# Substitutions in a minibinder against a Bacillus ImmA/IrrE family metallo-endopeptidase

The target is an ImmA/IrrE family metallo-endopeptidase from Bacillus.

Target sequence: MKYINSHLEDWIESFLINIGITEPAQMDRYRIANSLDIWIYYVNDKSHYYVEINKLYSIFLNKNLTKEEQWQDFAHELCHIVRLSSTYTNFHLTKTLWNMFQEKQANYFAYHFCMPTFMLRRIDISSDPKSAIFQLSRIFKVTPEFAKHRLNLYYQKKFSQMKNVVNG

Starting binder: SKKEELKELLEELKEELKTAKSTLERYITYAKNDLKQIELENQDGSPDAKETIQIYKAMIIEYKEDKEETEEMLEIVKELLKQ

This is the structural model for those sequences.
Amino acid sequence: MKYINSHLEDWIESFLINIGITEPAQMDRYRIANSLDIWIYYVNDKSHYYVEINKLYSIFLNKNLTKEEQWQDFAHELCHIVRLSSTYTNFHLTKTLWNMFQEKQANYFAYHFCMPTFMLRRIDISSDPKSAIFQLSRIFKVTPEFAKHRLNLYYQKKFSQMKNVVNG
Amino acid sequence: SKKEELKELLEELKEELKTAKSTLERYITYAKNDLKQIELENQDGSPDAKETIQIYKAMIIEYKEDKEETEEMLEIVKELLKQ
Repeated sequence: MKYINSHLEDWIESFLINIGITEPAQMDRYRIANSLDIWIYYVNDKSHYYVEINKLYSIFLNKNLTKEEQWQDFAHELCHIVRLSSTYTNFHLTKTLWNMFQEKQANYFAYHFCMPTFMLRRIDISSDPKSAIFQLSRIFKVTPEFAKHRLNLYYQKKFSQMKNVVNG
Repeated sequence: SKKEELKELLEELKEELKTAKSTLERYITYAKNDLKQIELENQDGSPDAKETIQIYKAMIIEYKEDKEETEEMLEIVKELLKQ
């Protein structure tokens, strides 16, 4: 049974390939931001994004974080810009639910954006779980905890599709 | 004229409602597609996964309710423009 990409996985693969990124070593927050006309700033504050009047987007990264943490935060804030940004601003939504959802969606996006499936698929991942986490964290320049979570998502889906789940 | 100004405002509202409907449709699609994948990725049922799934399901319901309201308002505006 083969692994079937989700729409998010396909979008990420297409986006990265279209800007010339096909390998983990080529992942570069500035190259990605430049392709989307997004400005990056470093601040002594929590990472966030901002939209100007003319729909110019900026990502502010906490300068006190490690490079790995900033990369993960970059992807998190990028999701708000590419997945959730809208010209219509007044949905009648429960504020608490909306905030929780946005954060869950951004975290979910970040795991797949920083560690894309099409790149993971090409790696000969160690059979020892501790070694695999270290290997992936180094390759994708993310924290070990981030890599552990992403690897778990990847294997659970991969193995669930090997069980021939009926879906029509 | 005042009648012409009202008609122009109704046309603007109509376009805003169409945009809102389209945006909600896109958000619903994104959330549904991600939820399907999240369920595949979290079959062991961790507490964090269960919370995430419930948040996505609740948000999809709210998006759908807002879309229905938007569609109702759009029909009202269209009827007013026929007068």

All structures and binding outcomes described here are computed predictions, not measurements.

## E41K

E41, in the binder's first helix, hydrogen-bonds to target Y108 and H112 and rests against Y108, L153 and K157, close to the like charge of E9. Binding-wise, the E41K variant is predicted to be severely impaired. No reliable pose emerges, but any relief of charge repulsion is apparently outweighed, perhaps because lysine is repelled by target K157. The starting design remains the parent.

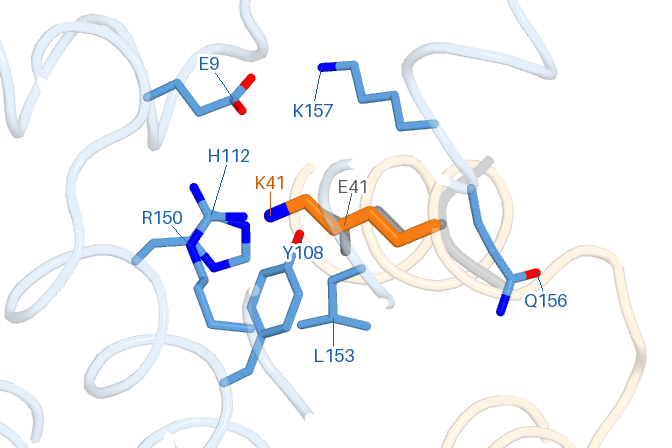
E41K laid onto the parent's pose, with the old side chain gray, the new one orange and target residues including E9, Y108, H112 and K157 blue. Throughout, dashed lines are the polar contacts of just the one model drawn; some don't hold up in repeat predictions, and the text doesn't count them.

## E41Q/Y56F

This variant neutralizes E41 and removes the hydroxyl from Y56, a second-helix residue lying against target F101 and Q105. Predicted affinity goes down sharply, and the binder cannot be placed with confidence. The charge, the hydroxyl or both may matter, and neither substitution is kept.

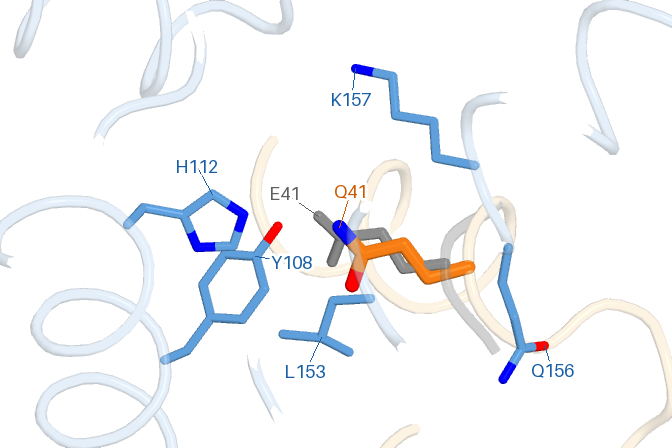
E41Q laid onto the parent's pose, with target Y108, H112, L153 and K157.

## Q37D

Binder Q37, in the first helix, hydrogen-bonds to target S6, Y108 and H112 and touches E9. Against the target, the Q37D variant is predicted to perform better than the parent. Aspartate gives up those hydrogen bonds but forms a salt bridge with target K157, which probably outweighs its closeness to the acidic E9. Binder L40 also gains contact with target S160. This variant becomes the parent.

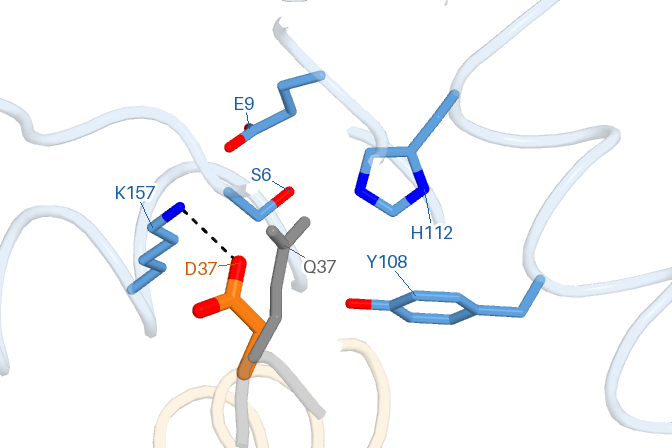
Q37D with target S6, E9, Y108, H112 and K157.

## D48E

Binder D48, in the second helix, forms a salt bridge with target K104. Taken alone, the D48E variant may well bind as tightly as the parent, according to the prediction. Glutamate makes no steady target contact, suggesting that this bridge is dispensable, perhaps because binder E51 also pairs with K104. D48 stays.

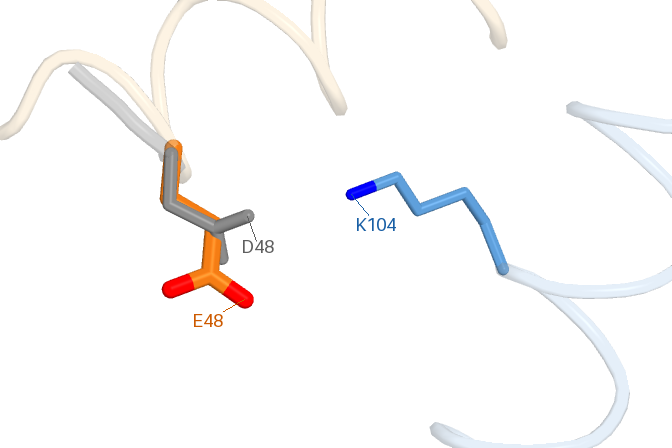
D48E with target K104.

## I38V/Y56I

Binder I38 lies against target Y108, and binder Y56 against target F101 and Q105. For this variant, the modelled interface binds far worse, with no dependable pose. Both side chains shrink, which may leave gaps beside the target's aromatic rings, though their effects cannot be separated. The parent stands.

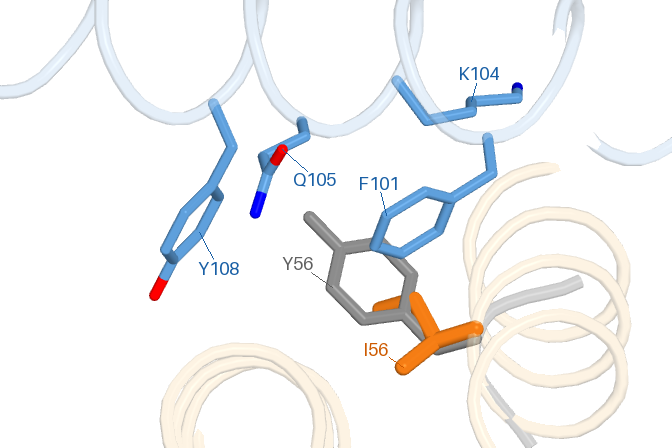
Y56I laid onto the parent's pose, with target F101, K104, Q105 and Y108.

## D34V

Binder D34, in the first helix, forms a salt bridge with target R83 and touches Y108. In binding terms, the D34V variant is predicted to be badly impaired, and its placement is uncertain. Valine cannot pair with arginine and is a poor helix former, and either could contribute. D34 stays.

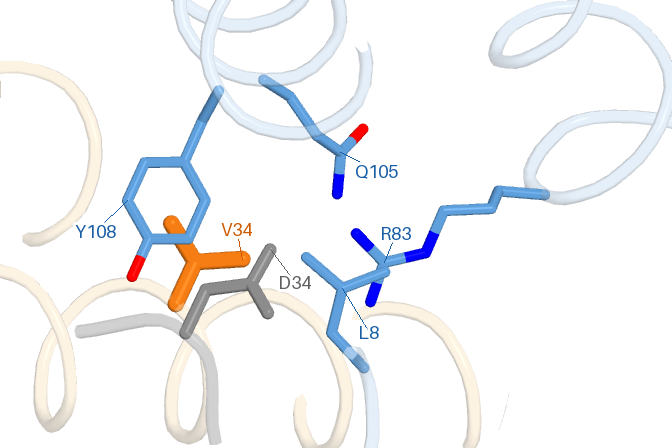
D34V laid onto the parent's pose, with target L8, R83, Q105 and Y108.

## D34S/D37K

Binder D34 and D37 pair with target R83 and K157, respectively. Predicted affinity for the D34S/D37K variant drops steeply, leaving no trustworthy pose. Neither new residue can keep its predecessor's salt bridge, and lysine may repel K157, but the loss cannot be assigned to either alone. Both are discarded.

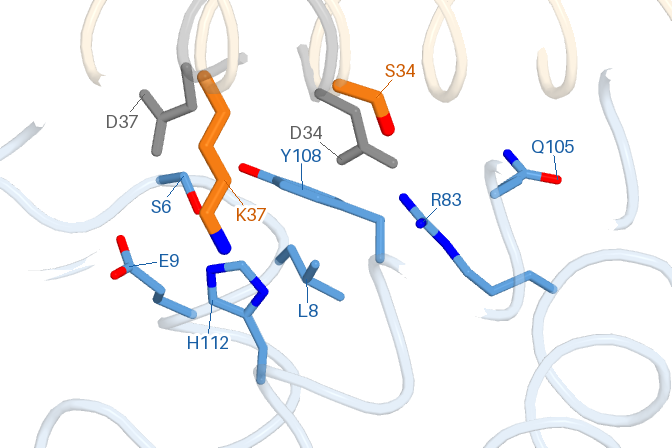
D34S/D37K laid onto the parent's pose, with target E9, R83, Y108 and H112.

## Y27T/E41K

Binder Y27, in the first helix, contacts target L84 and Y88 and hydrogen-bonds to the S86 backbone. Binder E41 hydrogen-bonds to target Y108 and touches L153 and K157. The variant is predicted to perform far worse than the parent, finds no convincing pose and is dropped. E41K alone was already very damaging in the starting design, so this says little about Y27T.

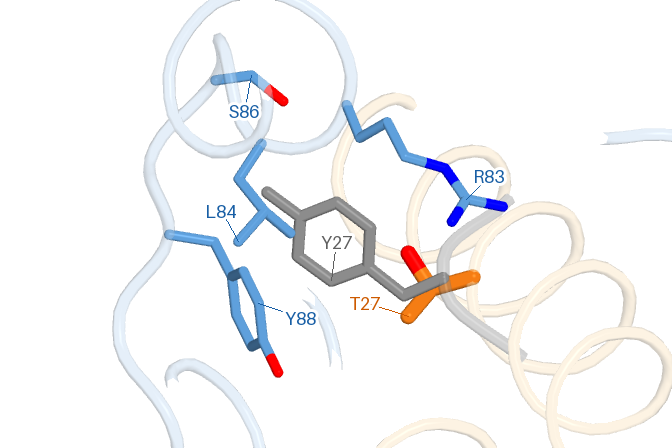
Y27T laid onto the parent's pose, with target R83, L84, S86 and Y88.

## L40V

Binder L40, near the end of the first helix, touches target S160 and hydrogen-bonds to it through its backbone. On its own, L40V is expected to leave binding about as tight as the parent's. Valine only grazes target Q156, K157 and S160, so leucine's contact probably contributes little. L40 stays.

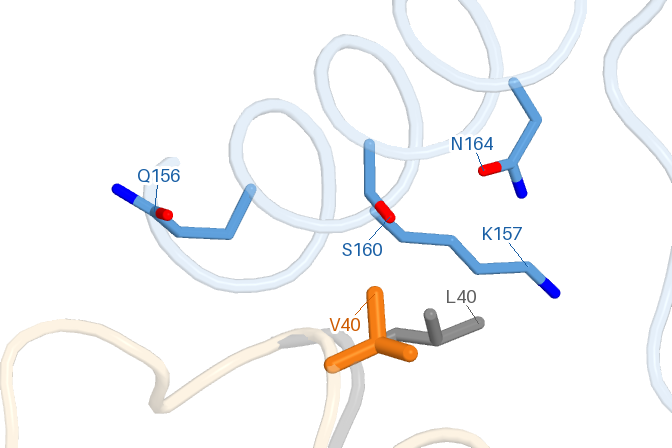
L40V with target Q156, K157, S160 and N164.

## D37E

Binder D37 pairs with target K157 while sitting near E9. For the D37E variant, the computed interface binds no differently. Glutamate keeps the salt bridge, remains near E9 and also touches target S6, suggesting that charge matters more than length here. D37 stays.

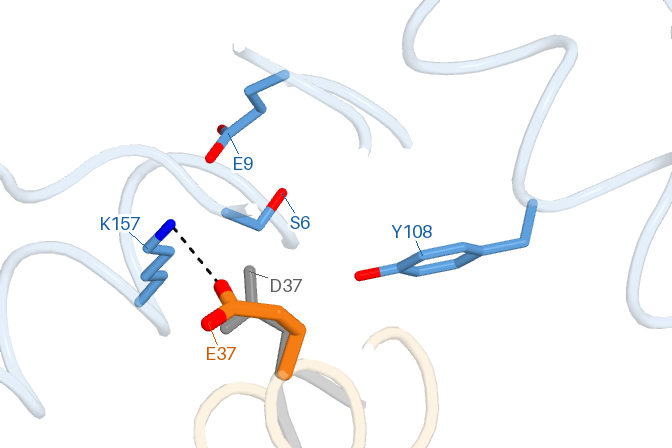
D37E with target S6, E9, Y108 and K157.

## L40F

An aromatic ring replaces the binder leucine beside target S160. Binding-wise, the L40F variant is predicted to be impaired. Phenylalanine keeps the same contacts, while distant binder E69 loses touch with target H92. That loss also accompanies the neutral D48E, so the contacts do not explain the decline. The parent is unchanged.

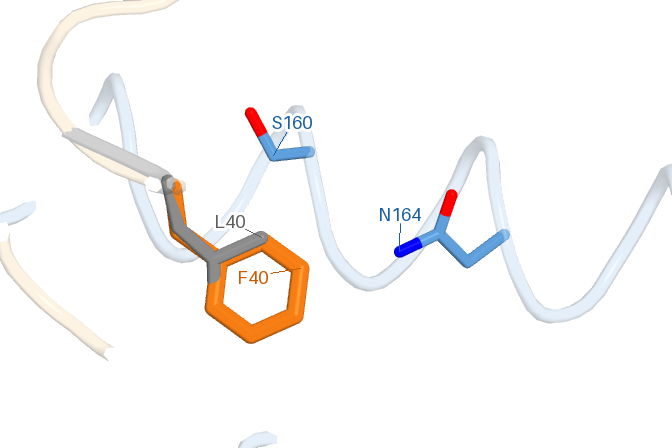
L40F with target S160 and N164.

## M59S

Binder M59, in the second helix, nestles against target L97, W98 and F101. Predicted affinity for the M59S variant goes down. Serine reaches only F101, and binder D48, E51 and T52 lose their contacts with target K104, although binder R26 gains hydrogen bonds to the target backbone. A small polar side chain probably leaves this hydrophobic patch underfilled. M59 stays.

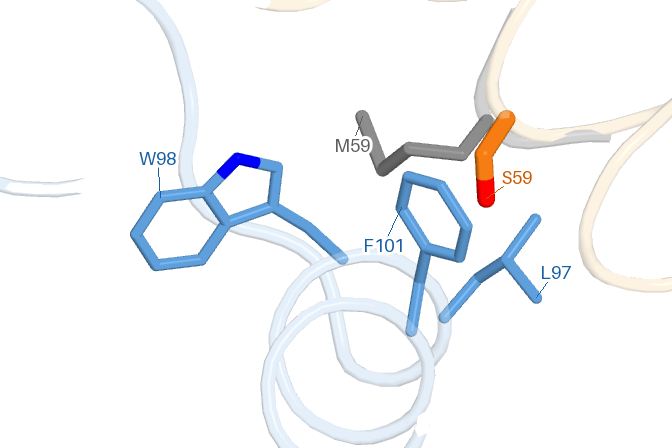
M59S with target L97, W98 and F101.

## Y30D/D66E

Binder Y30, in the first helix, leans on target R83. Binder D66, in the second, touches target loop residues N90, F91 and H92, hydrogen-bonding to the backbone of the last two. Against the target, this variant is predicted to perform far better than the parent.

D30 adds a salt bridge to target R83. E66 gives up the N90 contact and the F91 hydrogen bond, but bonds to both the backbone and side chain of target H92. Binder A20 and T23 also gain contact with target F91. Better charge pairing and longer reach may both help, and neither substitution is tested alone. Both carry forward into the new parent.

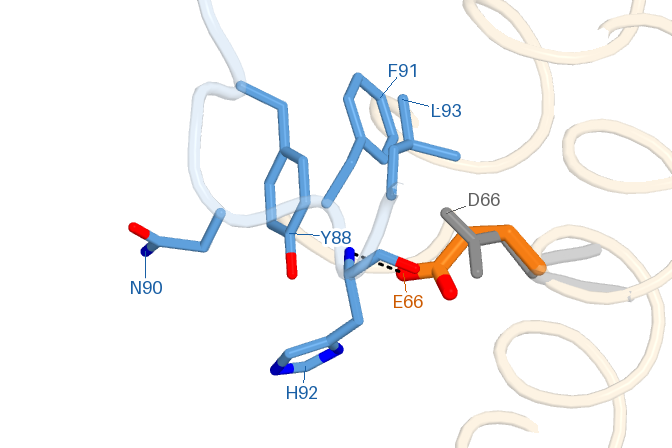
D66E with target Y88, N90, F91, H92 and L93.

## A31D

Binder A31, in the first helix, sits against target F101. Taken alone, the A31D variant is expected to bind less tightly than the parent. Aspartate still touches F101, but binder E16 and A20 lose contact with target Y88, and binder T23 loses its hydrogen bond to target S86. Placing a charge against a nonpolar ring is probably costly and may shift the helix. A31 stays.

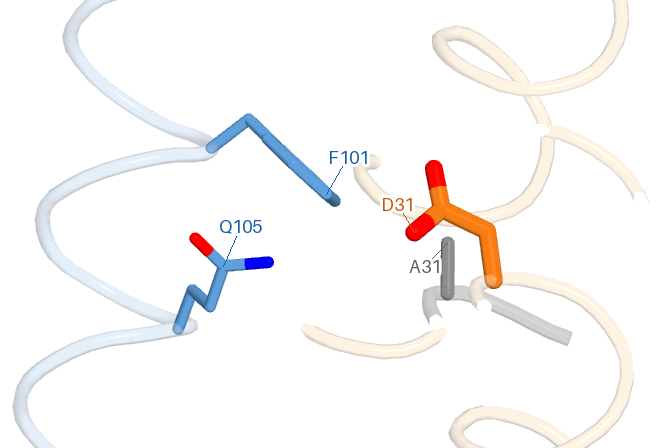
A31D with target F101 and Q105.

## T19V/Q43Y

Binder T19, in the first helix, only brushes target T87 and Y88, while Q43, in the binder's loop, hydrogen-bonds to target S160. For this variant, the modelled interface binds about the same. Valine remains peripheral, and tyrosine hydrogen-bonds to target K163 instead, plausibly an even trade. Neither is kept.

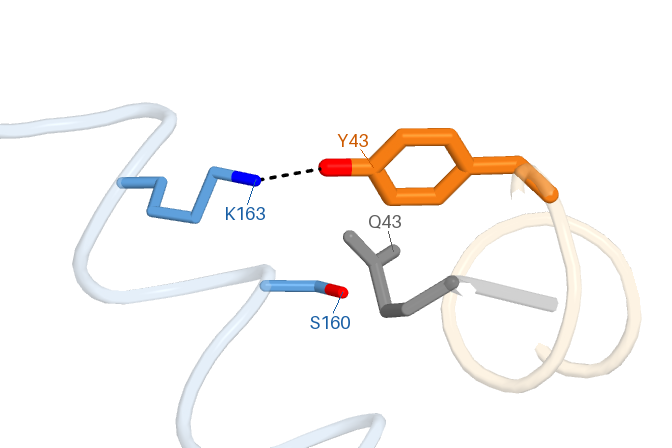
Q43Y with target S160 and K163, the parent laid onto the variant's pose.

## Y63F

Binder Y63, in the second helix, contacts target L93 and F101. Binding-wise, the Y63F variant is predicted to be improved. Phenylalanine keeps both contacts and adds target W98, probably because the ring settles into this hydrophobic patch more easily without a hydroxyl. The substitution is kept.

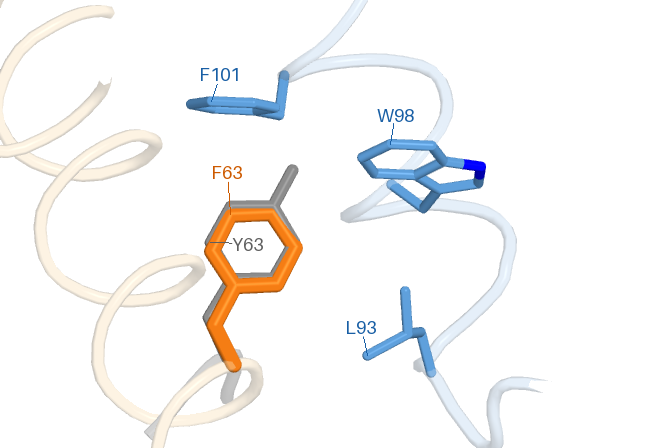
Y63F with target L93, W98 and F101.

## Y30D/Q37D/Y63F/D66E

The best design overall carries these four substitutions. It is predicted to bind far better than the starting design, and its interface is modelled with confidence.

Final binder: SKKEELKELLEELKEELKTAKSTLERYITDAKNDLKDIELENQDGSPDAKETIQIYKAMIIEFKEEKEETEEMLEIVKELLKQ

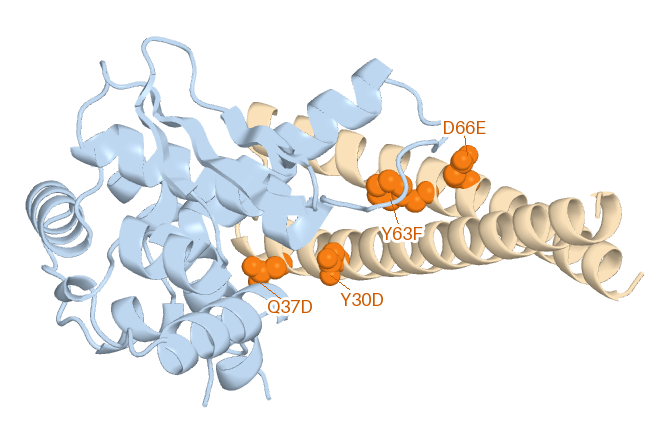
The final complex, with the target pale blue, the binder pale orange and the Y30D/Q37D/Y63F/D66E side chains as orange spheres.

The predictions favor an acidic face on the binder's first helix: D30 and D34 toward target R83, aspartate or glutamate at 37 toward target K157, and E41 beside target Y108 and K157. They also favor nonpolar side chains against the target patch of L93, L97, W98 and F101, supplied by binder A31, M59 and F63. Binder I38 and Y56 look worth preserving, as does E66 against target H92, although the evidence for these and for D30 comes only from paired substitutions.

Binder positions 19, 40, 43 and 48 tolerate some change without predicted gain. The predictions argue against valine at 34, lysine at 41, aspartate at 31, serine at 59 and phenylalanine at 40. More broadly, they favor keeping the binder's acids opposite the target's basic residues and away from the ring of target F101.